# Antibody Fv designs against a Christensenella helix-turn-helix DNA-binding protein

Target: MNRIRDLRQKNHLTQEELGRLLNVQKSAISKYETGKIPLTDETIRQMTKIFGVSADYLLGLDSAPERSYWETRLAALKDDSLRDLEKYIELLELRDRQAKSSPDKKYGASNTFASQKKSAL

Starting Fv (chains H: and L:, numbered sequentially; target residues take no prefix): VH: QVQLQQSGPEDVKPGASVKISCKASGYSFTKYKFHMNWVKQSPGKGLEWLAHIIPRGFTMYNPSLKSRATLTVDKSSSTVYLELRSLTSEDSSVYYCARPGQDEDVFGFEYWGQGTTVTVSS VL: DIVMTQTPSSLPVSLGDQASISCRSSQSLVDSYGNNGLEWYLQKPGQSPKLLIYKASNRASGVPDRFSGSGSGTDFTLKISRVEAEDLGIYYCFQSIQAPKTFGAGTKLELK

Predicted starting complex, target first:
Amino acid sequence: MNRIRDLRQKNHLTQEELGRLLNVQKSAISKYETGKIPLTDETIRQMTKIFGVSADYLLGLDSAPERSYWETRLAALKDDSLRDLEKYIELLELRDRQAKSSPDKKYGASNTFASQKKSAL
Amino acid sequence: QVQLQQSGPEDVKPGASVKISCKASGYSFTKYKFHMNWVKQSPGKGLEWLAHIIPRGFTMYNPSLKSRATLTVDKSSSTVYLELRSLTSEDSSVYYCARPGQDEDVFGFEYWGQGTTVTVSS
Amino acid sequence: DIVMTQTPSSLPVSLGDQASISCRSSQSLVDSYGNNGLEWYLQKPGQSPKLLIYKASNRASGVPDRFSGSGSGTDFTLKISRVEAEDLGIYYCFQSIQAPKTFGAGTKLELK
């Protein structure tokens, strides 16, 4: 069972409105939603773009939520905050690579937790 | 509680452009994404649906706008903008933003802004 | 475009009267699931419109049960069983099944 109707209703789109976005008649939307006609790869690509979901989720092949907890939280951030978050993620990734190379030692100014003896941490 | 706050009144000359804002506030706004409709009310002429923007930024416009309008979203401020270009006296109206609520089954506009008066005068 | 025709354009009433407002669409508003894409809004003087009825017959949250919507396809009716002073204003029907979405011209409910 595909999730086309569920995703359309979550976005408060009528079948006619979704049809206009896909350049098809509303009757085709009805048939897509009930599985009476197959989806082309182009139609799948368009729908994933419109709804912001994976093809697997759209087709009902993945039971993951339409939007994860983290996707929702990130979508609420301003562009400046997202830019800062990306920089912080890069720093954490660098720290984690260094920790993997030296498992017993942990240091860092901004992303380091320097404490010592066996310590690194 | 979702609220829609629109920008203040605009007095402009024919041929100018205006950009009206609709800022959403409320605890669950991110669940709606930036789904927003715009409705025009001219004196004595009732209500006219103008346009909507849905999540992911897709837009649909009433042909009556003659391609003179653009909807945009600033996600960082939870604000939707309606830009109207090449204004004439016929554009003098109150402009409302309006949207559905959280209930997926209710497509009706449960939330309305307070309206923005645009006056186009020579 | 779907044309929405409201009658009457003005409806004078006394408080406590029953009121009935008609809306007719130029095309069927029924979707493939049997739902009617018809809504009723009330605009009180000096206020934004307020949703009263969705899907032709369902009351929106907080709308008193003296309001009822009925009809299907192309012919719809809003009834107010006992008009109160707070019900005065302009009533609009609205179709959202096909873009451009369209309003009726409105019915002014006013005191005699």

All structures and binding effects here are a model's predictions, not measurements.

## H:D103→N / L:S32→R

Predicted affinity falls sharply with H:D103→N / L:S32→R. In the baseline, initially the starting Fv, H:D103 in CDR-H3 makes a backbone hydrogen bond to H12, and L:S32 in CDR-L1 hydrogen-bonds to Q15 and S30. Arginine may be too large for serine's site, but no reliable pose emerges to check this.

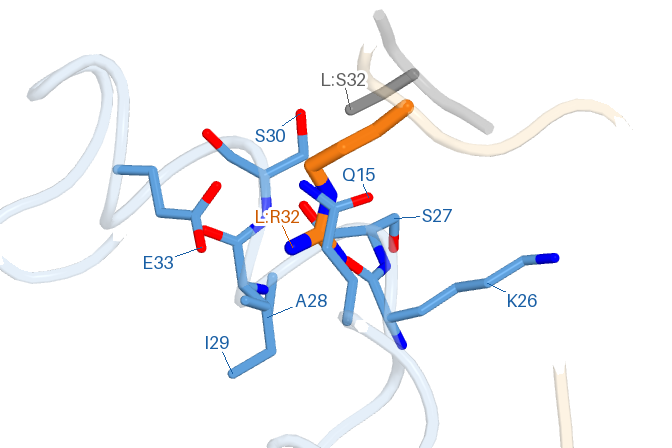
L:S32→R overlaid on the baseline pose near Q15 and S30, with the old side chain gray, the new one orange and target residues blue. Here and below, any dashes link polar atoms that lie close in one sampled model; the description keeps to bonds found in a majority of the models.

## H:R56→Y / H:V106→D

H:R56→Y / H:V106→D is expected to be a much weaker binder. Originally, H:R56 in CDR-H2 rests against G52, and H:V106 forms a backbone hydrogen bond to H12. A third consecutive acidic residue in CDR-H3 could disturb that loop, though the complex is too uncertain to blame either mutation.

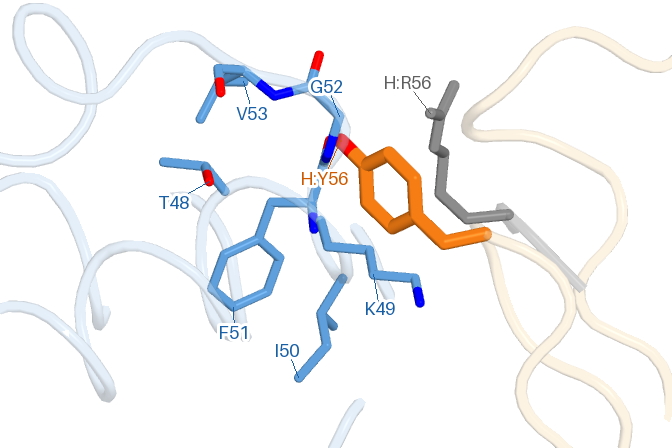
H:R56→Y overlaid on the baseline pose near F51 and G52.

## L:I97→Y / L:P100→T

By the score, L:I97→Y / L:P100→T is far inferior. In CDR-L3, L:I97 only grazes T14, E16 and K26, while L:P100 has no consistent contact. The mutant cannot be placed confidently; perhaps the proline shapes the loop, or tyrosine crowds it.

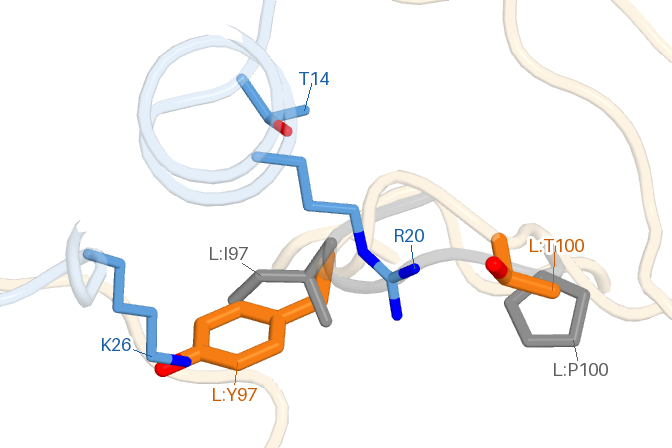
L:I97→Y / L:P100→T overlaid on the baseline pose near T14, R20 and K26.

## H:F29→L / H:T30→I

With H:F29→L / H:T30→I, predicted affinity rises, giving a new baseline. Neither CDR-H1 position held a steady contact before. Both now make backbone hydrogen bonds to E86, and H:I30 packs against L85 and E86. Elsewhere, H:H52 gains a hydrogen bond to E17 and H:R56 reaches I50 and F51, while H:F58 loses K49 and L:Q98 loses E16. The benefit may therefore be partly indirect.

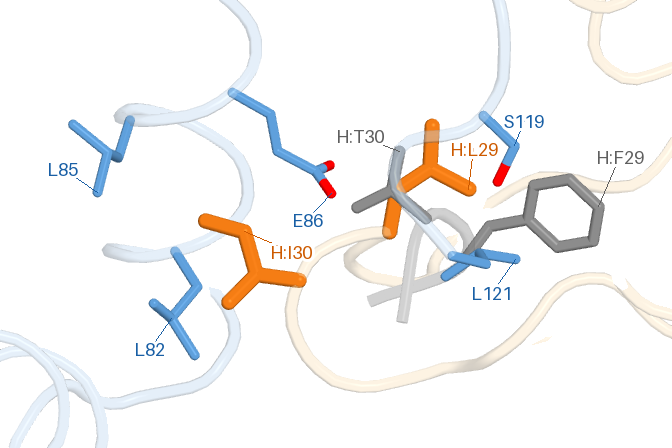
H:F29→L / H:T30→I near L85 and E86, with the old binder overlaid on the new pose.

## H:D103→E / H:F107→L

H:D103→E / H:F107→L lowers predicted affinity. The CDR-H3 ring of H:F107 spans Q9, H12, L13 and T14, whereas leucine reaches only H12. Positions H:103 and H:106 also lose their backbone hydrogen bonds to H12. A looser hold on this target loop probably outweighs the packing gained at Q9 and E16.

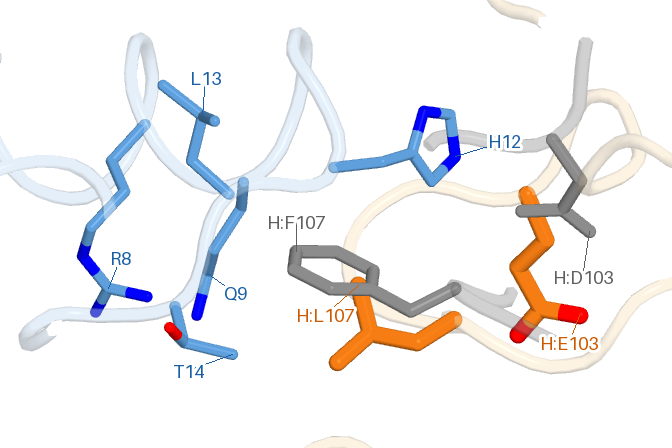
H:D103→E / H:F107→L beside Q9, H12, L13 and T14.

## H:K31→I / L:I97→D / L:A99→L

H:K31→I / L:I97→D / L:A99→L is superior by the score and becomes the baseline. L:D97 turns a glancing contact into a salt bridge with K26. L:L99 keeps alanine's backbone hydrogen bond to E16, drops the one to R20, and packs along E16, E17 and R20, whose carbon stems suit a nonpolar partner. These CDR-L3 gains plausibly outweigh the loss of H:K31's salt bridge to D79 and packing against L82.

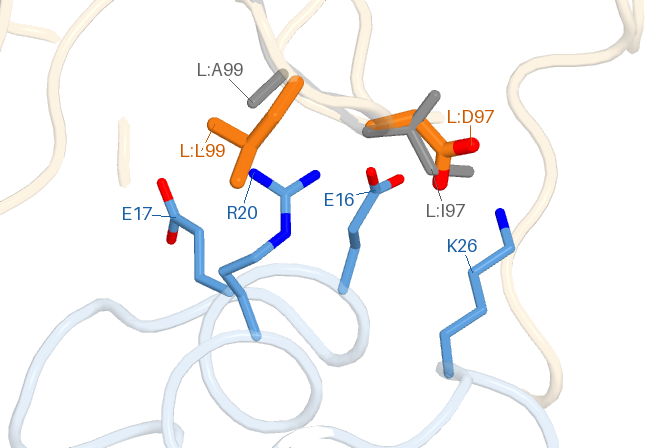
L:I97→D / L:A99→L beside E16, E17, R20 and K26.

## H:I54→L / L:Y33→D

A weaker binder is expected from H:I54→L / L:Y33→D. Position H:54 in CDR-H2 touches L13 with either side chain. In CDR-L1, L:Y33 packs against R5 and hydrogen-bonds to E33, while aspartate offers only a salt bridge to R5. That charge pair seems a poor trade for tyrosine's surface and reach.

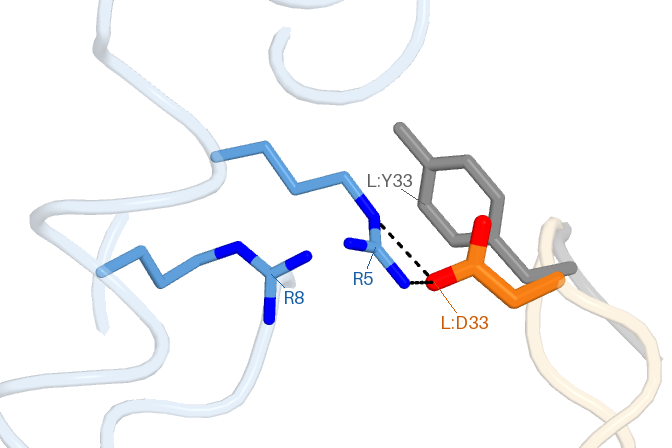
L:Y33→D near R5 and R8, with the old binder overlaid on the new pose.

## H:H52→M / H:F58→V

H:H52→M / H:F58→V leaves predicted affinity about level, and the baseline stays. In CDR-H2, methionine packs against E17 as histidine does. Valine retains L21 but gives up K49 and I50, and neighboring binder residues lose packing against F51 and R20. The contacts do not explain why this costs so little.

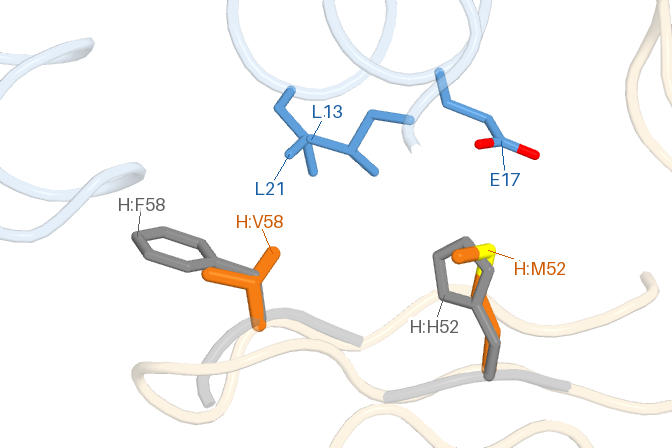
H:H52→M / H:F58→V near E17 and L21, with the old binder overlaid on the new pose.

## H:K33→L / H:R56→Q / H:D103→T

The H:K33→L / H:R56→Q / H:D103→T design is inferior by the score. Position H:33 in CDR-H1 merely brushes R73 instead of K10, and H:T103 preserves the backbone hydrogen bond to H12. H:Q56 packs against I50, F51 and G52 but lacks arginine's hydrogen bond to the K49 backbone. That loss may matter, as may H:M60 leaving R20.

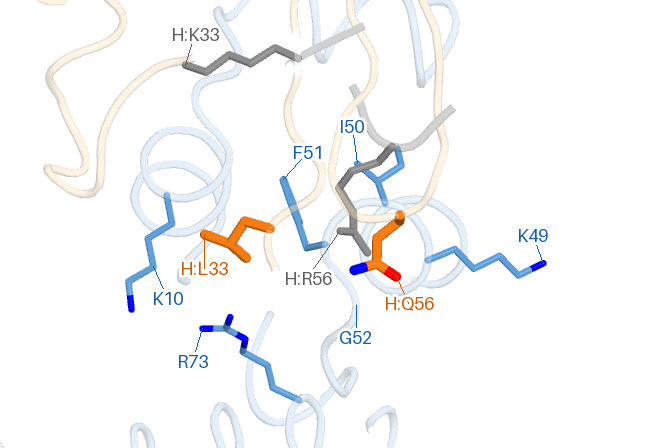
H:K33→L / H:R56→Q with K10, K49, G52 and R73.

## L:Y33→S / L:S96→T

For L:Y33→S / L:S96→T, predicted affinity falls steeply. Position L:96 in CDR-L3 stays in marginal contact with T14. L:S33 hydrogen-bonds to R5 but loses tyrosine's packing there and its bond to E33. As with aspartate, a short polar residue appears unable to replace the ring.

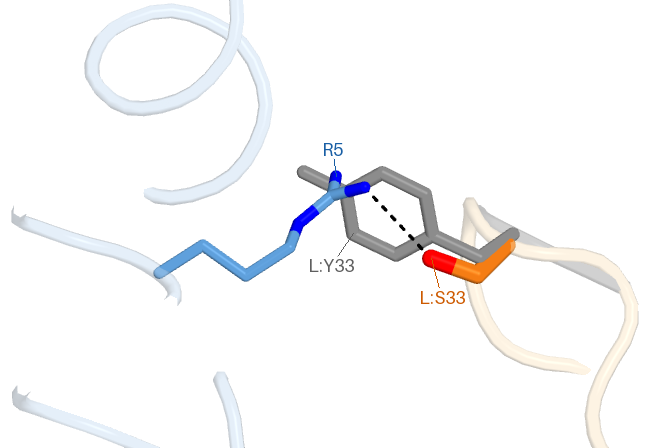
L:Y33→S beside R5, with the old binder overlaid on the new pose.

## H:M60→L / L:S96→Q

H:M60→L / L:S96→Q is expected to be a stronger binder and is carried forward. In CDR-H2, leucine covers E17, R20 and L21 just as methionine does, and L:Q96 still only skims T14. L:K101 gains packing against E17, while H:H52 loses its own and H:R56 leaves F51. The less flexible leucine may help, but the contacts show no clear cause.

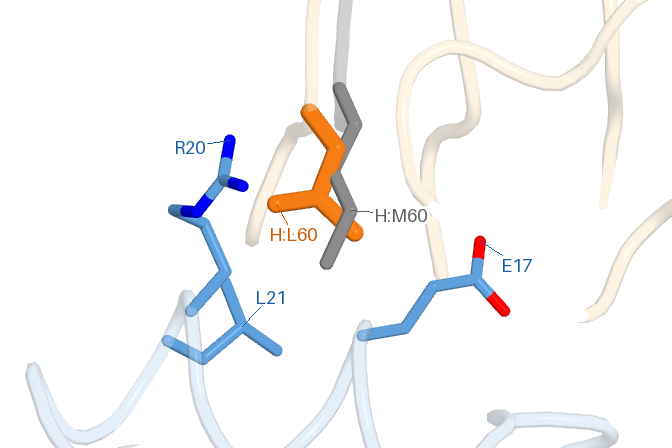
H:M60→L beside E17, R20 and L21.

## H:Y32→R / H:P55→N / H:F58→Y

By the score, H:Y32→R / H:P55→N / H:F58→Y ties roughly with the baseline, which is retained. Position H:32 in CDR-H1, previously without a steady partner, now forms a salt bridge with D79, hydrogen-bonds to the L77 backbone and packs against L82. H:N55 gains only faint contact with N11 and I50, and H:Y58 matches phenylalanine's packing. Extra contacts toward the target's C-terminus seem to add little.

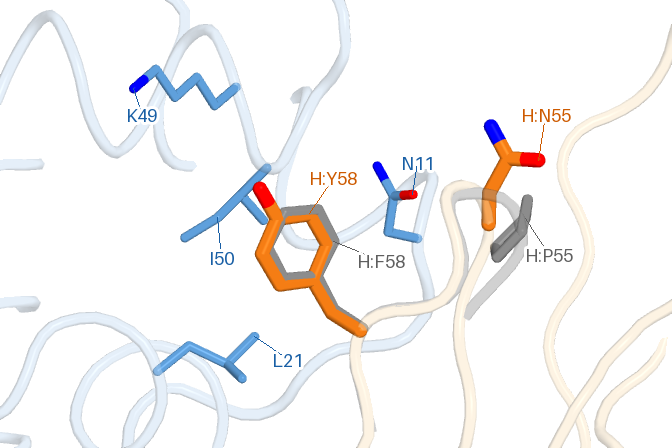
H:P55→N / H:F58→Y near N11, L21, K49 and I50, with the old binder overlaid on the new pose.

## H:I30→V / H:I54→M / H:L60→R

H:I30→V / H:I54→M / H:L60→R brings a large fall in predicted affinity. In this baseline H:I30 no longer holds a steady contact, H:I54 touches L13, and H:L60 covers E17, R20 and L21. A positive charge beside R20 and nonpolar L21 is a plausible culprit, but there is no trustworthy pose to confirm it.

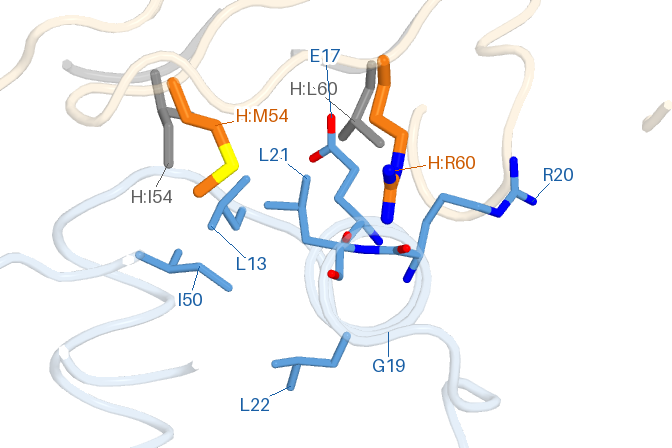
H:I54→M / H:L60→R overlaid on the baseline pose near L13, E17, R20 and L21.

## H:Y32→W / H:G101→Y

H:Y32→W / H:G101→Y is expected to bind far more weakly. H:W32 finds a new partner in E71, and H:Y101 makes a backbone hydrogen bond to H12, which glycine only grazes. However, the pose shifts: H:E104 takes over H:D103's bond to H12 and loses its packing and salt bridge with K10. CDR-H3 may need glycine's small size or flexibility.

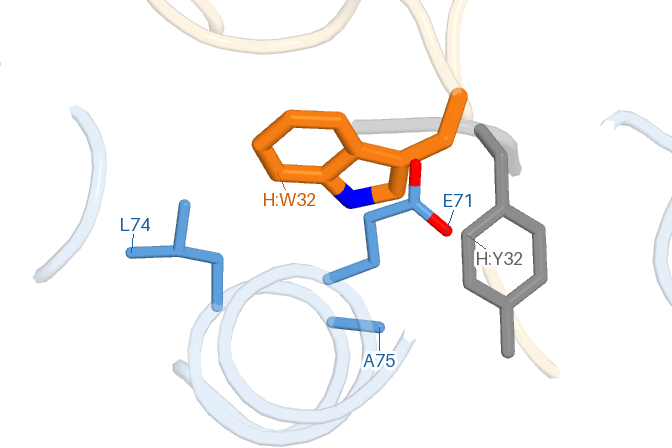
H:Y32→W near E71, L74 and A75, with the old binder overlaid on the new pose.

## What the predictions favor

The best design, far superior to the start by the score and with a confidently modelled interface, carries H:F29→L / H:T30→I / H:K31→I / H:M60→L / L:S96→Q / L:I97→D / L:A99→L.

Final Fv: VH: QVQLQQSGPEDVKPGASVKISCKASGYSLIIYKFHMNWVKQSPGKGLEWLAHIIPRGFTLYNPSLKSRATLTVDKSSSTVYLELRSLTSEDSSVYYCARPGQDEDVFGFEYWGQGTTVTVSS VL: DIVMTQTPSSLPVSLGDQASISCRSSQSLVDSYGNNGLEWYLQKPGQSPKLLIYKASNRASGVPDRFSGSGSGTDFTLKISRVEAEDLGIYYCFQQDQLPKTFGAGTKLELK

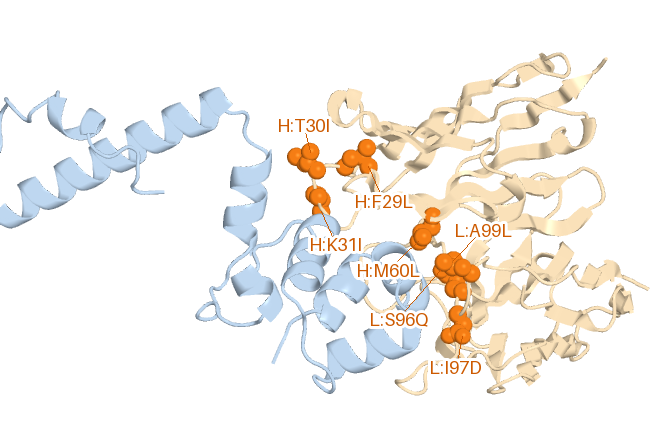
The final complex, with the target pale blue, the binder pale orange and mutated side chains as orange spheres.

The predictions favor an intact CDR-H3 around Q9 through T14: aromatic H:F107, backbone hydrogen bonds from H:D103 and H:V106 to H12, and acidic H:E104 against K10. The helix bearing E16, E17, R20 and L21 suits leucines at H:60 and L:99, with L:K101 pairing with E17. Nearby, the model prefers acidic L:D97 facing K26, small polar L:S32 at Q15 and S30, L:Y33 spanning R5 and E33, and H:R56 reaching the K49 backbone. H:52 and H:58 appear more tolerant.

They disfavor short polar residues at L:33, replacing H:D103, and added bulk at L:32 or H:101 or positive charge at H:60, although every mutation was tested alongside others. CDR-H1 contacts with E71 through E86 come and go, so they look like a poor foundation.